Researcher: Which surface does this 90-residue minibinder cover on its target, 50S ribosomal protein L29 from Streptococcus?

The target sequence is MARKDLSKIDADLETAKAKVALLEEERKKAEEESFQKIGQAYFQLKRKMNKTITHKEVLSSIKQEIATLKNESKNFPAEVHLSDKSDQ

The starting binder is DYDVYEKVAEAFDELYDEAEEYGLDDLRDAVEDFAEEAKEIIKDYLELLREEGEDDEEELKEEARFMYYFFLGMLQVAVEEAIEAAEDDQ

The predicted pose of the binder on its target:
């Protein structure tokens, strides 16, 4: 019940920490693969809509959309409450 | 976020090498250009998120990580299609 119990608990804790780390890594991999698959599907869709579109043209299109959104953000600052916040 | 870039860079290097193995020199060079352009786009997107009020650095790193894999997926399809086209010329 004394020192052996604490040593056993400490060993079990290290095992649980290792398992958590493994599961977190597996989750990260699954997320990365999911976004990678979305990218694949996105380009495949663009190709089906325009058989000659290149990856460079698709990338340029995304770049342009982000630039447009940044310009709109400048003209319409990030959404703030109209009553504008309280000094509270 | 440095570790995320390094993992994706290795995957881009694999696509670069694959294009080189098939003698697709224009594609090989385009892979390198694509990786550089993707970095610029991700930088611009993160700036947009910050301007919209996102100030959680861990969330911004996650967004960057996901966008890198998104662009990797696009490039993979482009490389696969170019290789298939080269093989079909037989």
């Amino acid at each position: 019940m004394a020192r052996k119990d604490l040593s056993k608990i400490d060993a079990d804790l290290e095992t649980a920490k290792a398992k958590v780390a493994l599961l977190e890594e597996e989750r990260k991999k699954a997320e990365e693969e999911s976004f990678q698959k979305i990218g694949q599907a996105y380009f495949q869709l663009k190709r089906k809509m325009n058989k000659t579109i290149t990856h460079k043209e698709v990338l340029s299109s995304i770049k342009q959309e982000i630039a447009t959104l940044k310009n709109e953000s400048k003209n319409f600052p990030a959404e703030v409450h109209l009553s504008d916040k309280s000094d509270q | 976020d440095y570790d995320v870039y390094e993992k994706v860079a290795e995957a881009f290097d694999e696509l670069y090498d694959e294009a080189e193995e098939y003698g697709l020199d224009d594609l090989r060079d385009a892979v390198e250009d694509f990786a550089e352009e993707a970095k610029e786009i991700i930088k611009d997107y993160l700036e947009l998120l910050r301007e919209e009020g996102e100030d959680d650095e861990e969330e911004l790193k996650e967004e960057a990580r996901f966008m890198y894999y998104f662009f990797l997926g696009m490039l993979q399809v482009a490389v696969e299609e170019a290789i298939e086209a080269a093989e079909d010329d037989q």

Modeller: It covers a helical face where target Phe35, Ile38, Tyr42, Phe43 and Leu59 offer nonpolar surface amid charged and polar side chains, mainly using its second and third helices. All structures and effects here are computed, not measured. Changes are always in the binder, and the partners they touch belong to the target.

Researcher: Does Phe70Ser+Gln76Ser+Val77Thr improve binding, or is it a liability?

Modeller: It's a predicted liability. On helix 3, Phe70 lies against target Ile38, Gly39 and Tyr42, whereas serine only hydrogen-bonds to the Phe35 backbone. Ser76 loses the hydrogen bonds to Gln36 and Gln40, and Thr77 keeps Phe43 but leaves Gln40 and Gln44. Lost coverage probably explains the drop, so the start remains the incumbent.

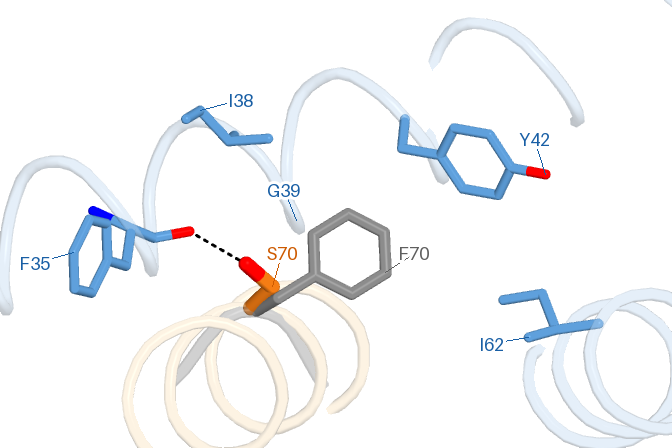
Phe70Ser near target Ile38, Gly39 and Tyr42, with the old side chain gray, the new one orange and target residues blue. In every panel, a dashed line is a polar contact in that particular model; the description keeps to bonds found in a majority of the models.

Researcher: Were the binder to carry Glu37Tyr+Phe70Tyr+Gln76Asn, how would it fare?

Modeller: Likely far worse than the incumbent. No reliable pose emerges, so contacts cannot explain it. The changes disturb Glu37 beside target Leu59, add a hydroxyl to the ring by Ile38, and shorten the amide that reached Gln36 and Gln40. Any could be responsible.

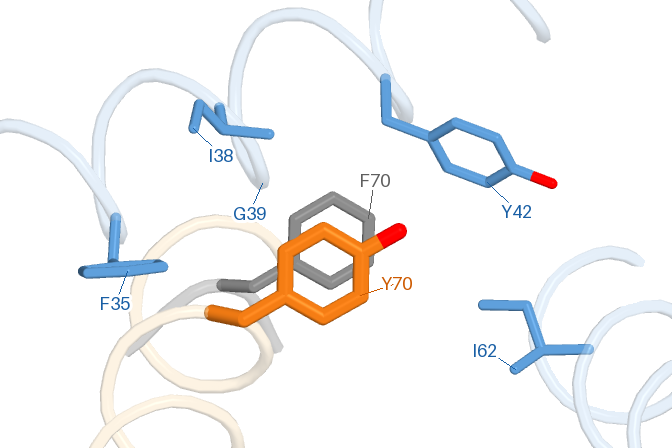
Phe70Tyr with target Phe35, Ile38, Gly39, Tyr42 and Ile62.

Researcher: What does Ala38Leu+Phe66Met+Leu72Asn do to affinity?

Modeller: It has no discernible predicted effect. Binder position 38 only grazes target Leu59 either way. Met66 preserves the ring's contacts with Glu31 and Phe35 and adds Glu32. Asn72 hydrogen-bonds to Gln36 as binder Gln76 loses that bond, perhaps an even trade.

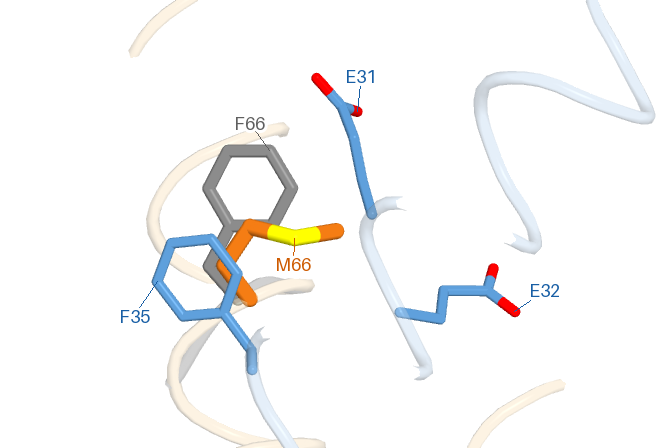
Phe66Met with target Glu31, Glu32 and Phe35.

Researcher: Which way does Phe34Tyr+Ile41Glu+Leu72His shift affinity?

Modeller: Sharply downward, by prediction. Tyr34 keeps target His55 and Leu59, and His72 takes over the Gln36 hydrogen bond from binder Gln76. Glu41, on helix 2, forms a salt bridge with Lys63 but leaves Leu59, as does binder Glu37. Putting charge beside that leucine may cost more than the bridge returns.

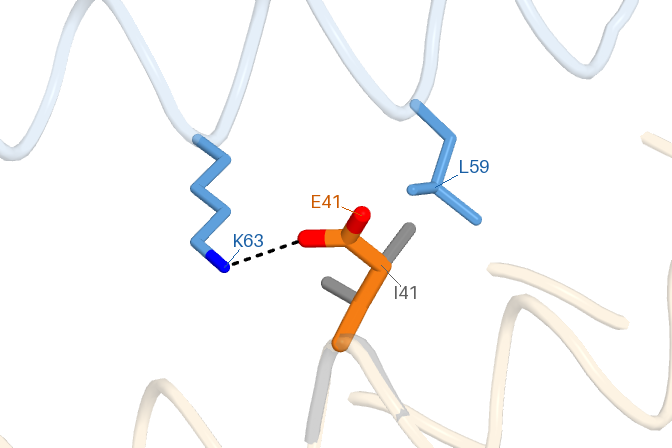
Ile41Glu with target Leu59 and Lys63, the old binder laid onto the new pose.

Researcher: After Glu37Pro+Met74Arg, how well does the binder bind?

Modeller: Probably much less well, and there is no trustworthy pose to inspect. Proline could disrupt helix 2, while arginine brings charge where Met74 nestles among target Gly39, Phe43 and Val58. Both explanations are inferences.

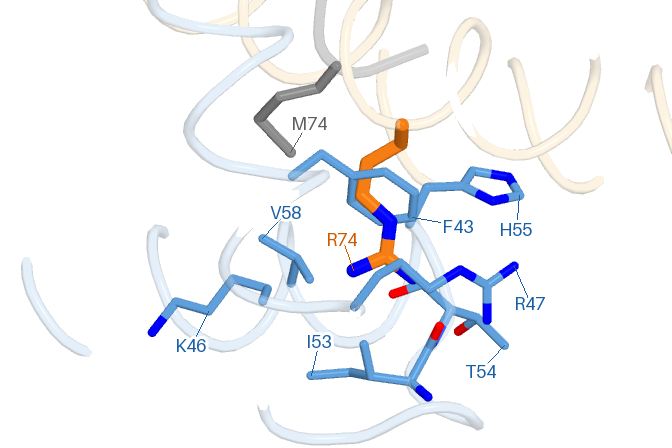
Met74Arg near target Phe43, Arg47, His55 and Val58, the variant laid onto the earlier design's pose.

Researcher: Is Ala30Phe+Glu81Asp a help or a liability?

Modeller: Neither; it's predicted to be neutral. Phe30 reaches target His55, which alanine hardly touched, but binder Leu75 and Ala78 lose that histidine. The shorter Asp81 keeps the Arg47 salt bridge without lying along the arginine. Gains and losses may cancel.

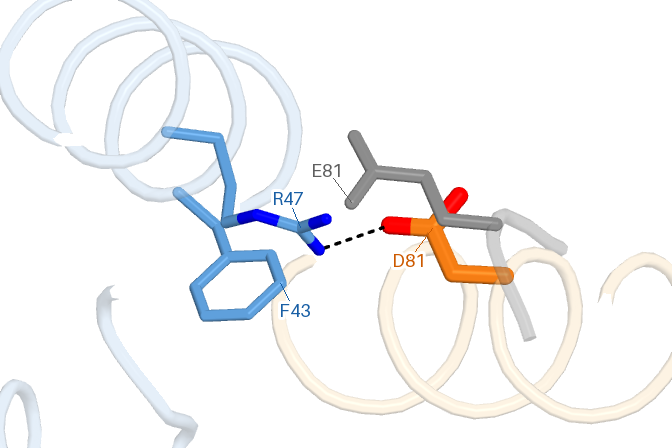
Glu81Asp with target Phe43 and Arg47.

Researcher: How would Phe66Lys+Tyr69His fare?

Modeller: Likely on par with the incumbent, still the starting design. Lys66 stays against target Phe35 and pairs with Glu31, suiting a spot both oily and acidic. His69 retains contact with Glu32 and Gln36 but loses tyrosine's hydrogen bond to Glu32.

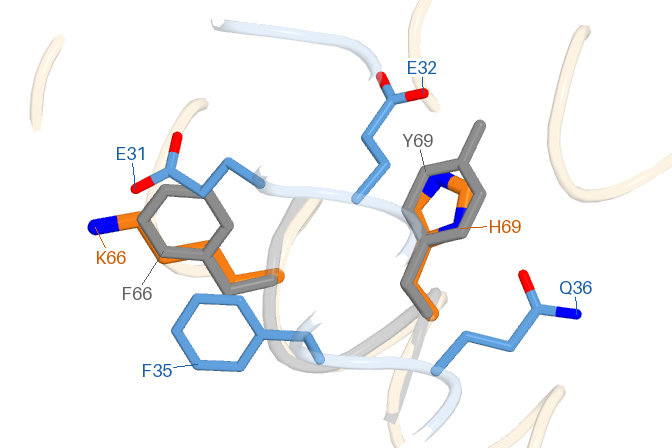
Tyr69His+Phe66Lys with target Glu31, Glu32, Phe35 and Gln36.

Researcher: What is the effect of Lys7Arg+Glu51Leu+Tyr69Phe?

Modeller: Predicted affinity increases, making this the incumbent. On helix 1, Lys7 had no stable partner; arginine forms salt bridges with target Glu25 and Glu32, despite nearby Lys29. Leu51 rests against Lys70 and Lys74, whose long stems offer nonpolar surface, where glutamate only brushed the target. Phe69 gives up the Glu32 hydrogen bond but adds Phe35. All three could contribute.

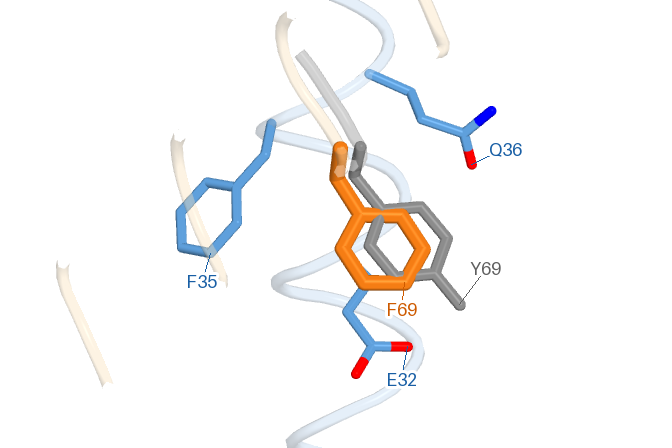
Tyr69Phe with target Glu32, Phe35 and Gln36.

Researcher: In which direction does Arg7Tyr+Phe70Met move affinity?

Modeller: Downward; it likely drops. Uncharged Tyr7 forfeits the salt bridges and scarcely reaches target Lys29 and Glu32. Met70 touches Phe35 and Ile38 but leaves Gly39 and Tyr42, suggesting that a flexible chain covers this patch less well than a ring.

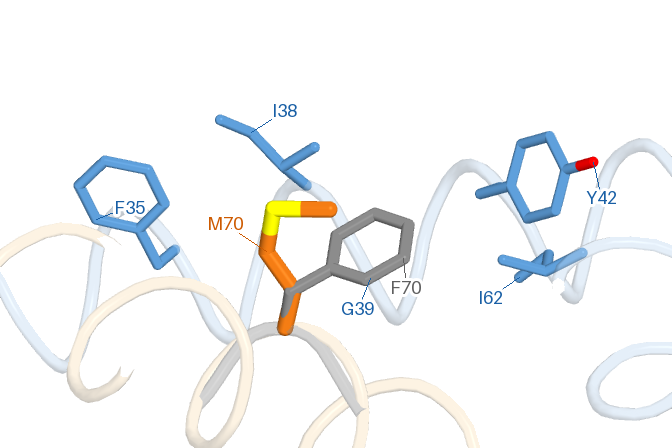
Phe70Met with target Phe35, Ile38, Gly39, Tyr42 and Ile62.

Researcher: How well does it bind after Leu51Phe+Phe70Trp?

Modeller: Probably less well than before. Phe51 loses leucine's hold on target Lys70 and Lys74. Trp70 keeps phenylalanine's partners and adds Ile62, but binder Met74 shifts from Val58 to Tyr42. The cost could lie in either the lost lysine contacts or crowding by the larger ring.

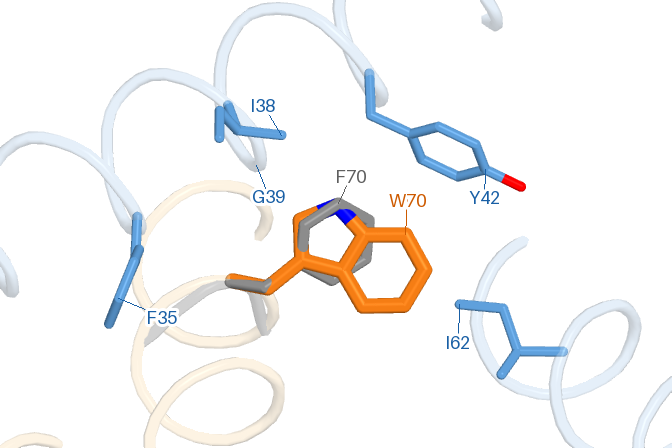
Phe70Trp with target Phe35, Ile38, Gly39, Tyr42 and Ile62.

Researcher: Does Leu48Pro+Phe71Tyr help or hurt?

Modeller: It's expected to hurt. Pro48 abandons target Leu69 and Lys70 and may distort helix 2; binder Phe34 and Glu37 also lose Leu59. Tyr71 keeps Leu59 but not Ile62, and its hydroxyl may be ill-suited to those aliphatic neighbours.

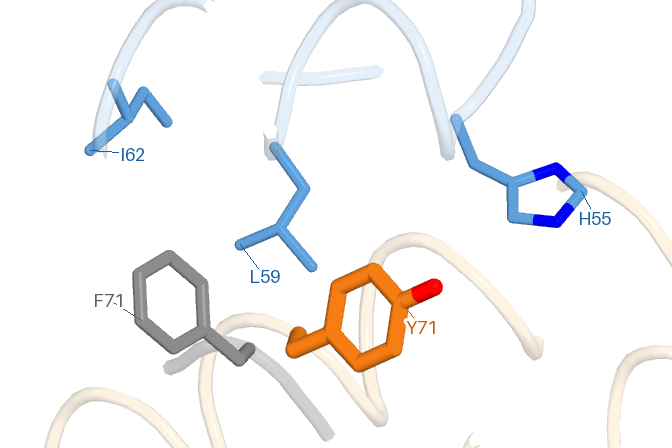
Phe71Tyr with target His55, Leu59 and Ile62.

Researcher: How would Tyr2Phe+Arg7Lys+Leu72Ile compare with the incumbent?

Modeller: Likely on par. In the binder's opening loop, Phe2 loses tyrosine's contact with target Lys28 and hydrogen bond to Glu32. Lys7 keeps the Glu32 salt bridge but not the Glu25 one, and Ile72 meets Gln36 as leucine did. The lost contacts seem dispensable here.

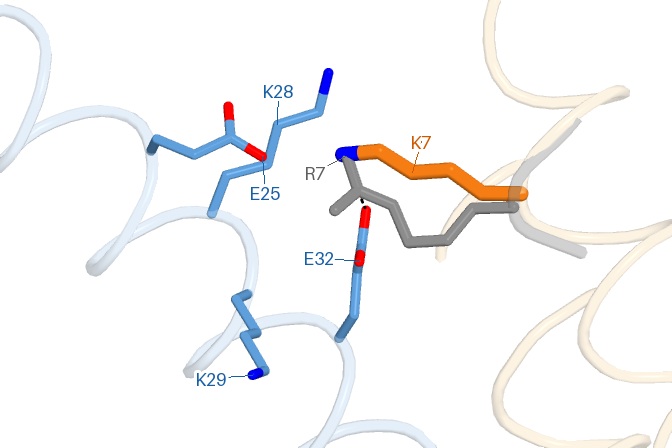
Arg7Lys with target Glu25, Lys28, Lys29 and Glu32.

Researcher: How does Ile41Thr+Leu72Ile affect affinity?

Modeller: Computed affinity increases, and this becomes the incumbent. Thr41, smaller but still branched, keeps target Leu59 and Lys63, while Ile72 keeps Gln36. The partners are unchanged, so they don't explain the gain. Leu72Ile also appeared in the preceding neutral design, which hints at threonine, but the accompanying changes leave that unproven.

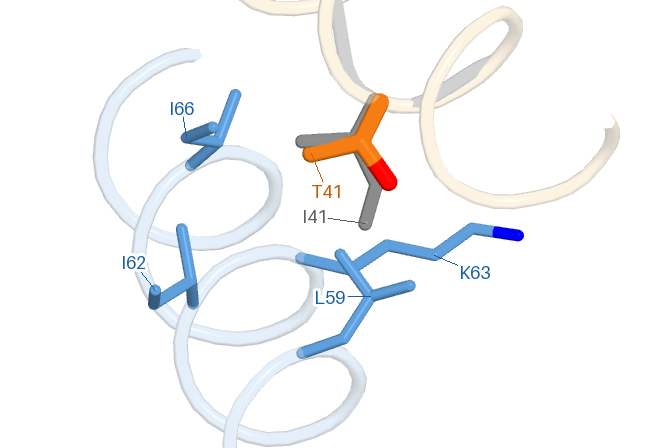
Ile41Thr with target Leu59, Ile62, Lys63 and Ile66.

Researcher: Which way does Glu37Leu+Leu75Met push affinity?

Modeller: Neither way; it's likely unchanged. Leu37 keeps target Leu59 but loses Lys63, which now forms a salt bridge with binder Asp44. Met75 meets His55 just as leucine did. Both sites appear to accept these nonpolar chains without benefit.

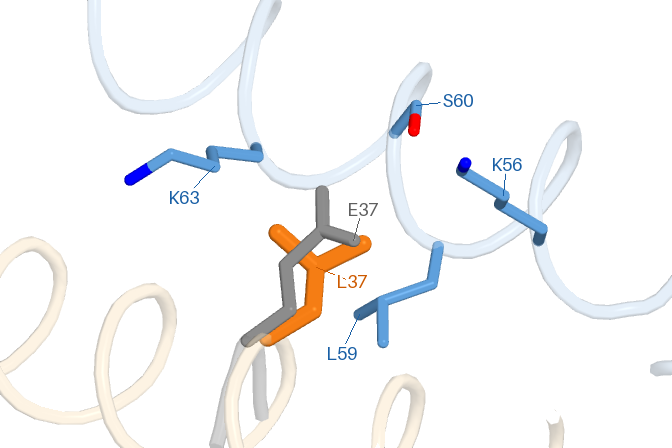
Glu37Leu with target Lys56, Leu59, Ser60 and Lys63.

Researcher: After Arg7Glu+Phe34Gln, how well does it bind?

Modeller: Probably less well. Glu7 loses contact with the target, plausibly repelled by the Glu32 that arginine paired with. Gln34 retains His55 and Lys56 but releases Leu59, for which a polar amide is a poorer partner than a ring.

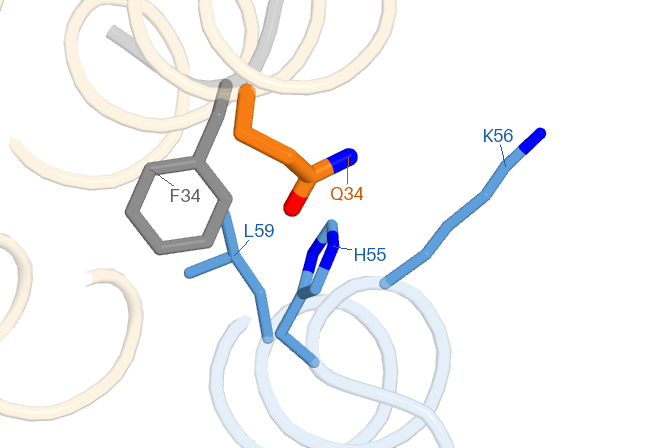
Phe34Gln with target His55, Lys56 and Leu59.

Researcher: Is Phe71Met+Gln76Tyr an improvement or a liability?

Modeller: Neither, by prediction. Met71 keeps target Leu59 and loses Ile62, but binder Met74 picks up Ile62 and Tyr42, possibly compensating. Tyr76 leans on Gln40 in place of hydrogen-bonding to Gln36 and Gln40, so those bonds seem replaceable.

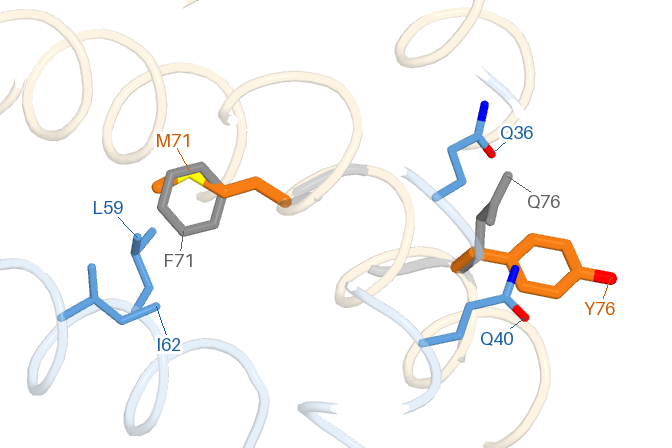
Phe71Met+Gln76Tyr with target Gln36, Gln40, Leu59 and Ile62.

Researcher: Which design is best overall?

Modeller: The one carrying Lys7Arg+Ile41Thr+Glu51Leu+Tyr69Phe+Leu72Ile. It is predicted to bind far better than the start, with a confidently modelled interface.

Its sequence is DYDVYERVAEAFDELYDEAEEYGLDDLRDAVEDFAEEAKETIKDYLELLRLEGEDDEEELKEEARFMYFFFIGMLQVAVEEAIEAAEDDQ

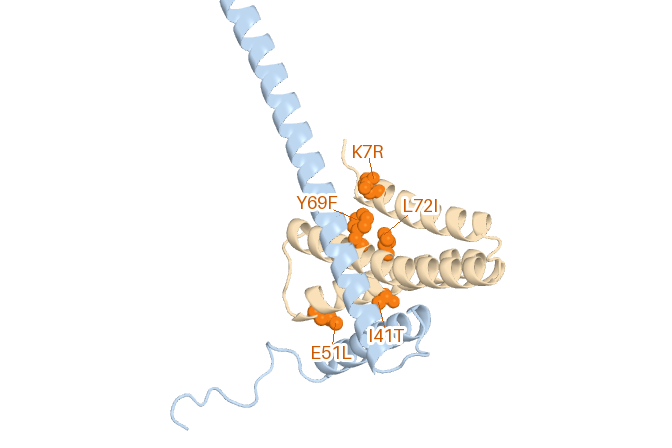
The whole final complex, target pale blue and binder pale orange, with side chains that differ from the start as orange spheres.

Researcher: What does this target want from a binder?

Modeller: The predictions favor a nonpolar centre, though every design combines changes, so individual preferences are inferred. Binder Phe69 and Phe70 cover target Phe35, Ile38 and Tyr42, and Met74 lies against Phe43 and Val58. Target Leu59 is best kept covered by binder Phe34, an uncharged residue such as threonine at 41, and phenylalanine or methionine at 71. Binder Leu48 and Leu51 extend the contact to target Leu69, Lys70 and Lys74.

At the edges, they favor complementary charge: a positive side chain at binder position 7 for target Glu32, acids at 44 and 47 for Lys70, and an acid at 81 for Arg47. Binder positions 66, 72, 75 and 76 allow some variety. They disfavor prolines in helix 2, charge at 41 or 74, removing the positive charge at 7, and replacing Phe70, since every design with serine, tyrosine, methionine or tryptophan there is predicted to bind less well.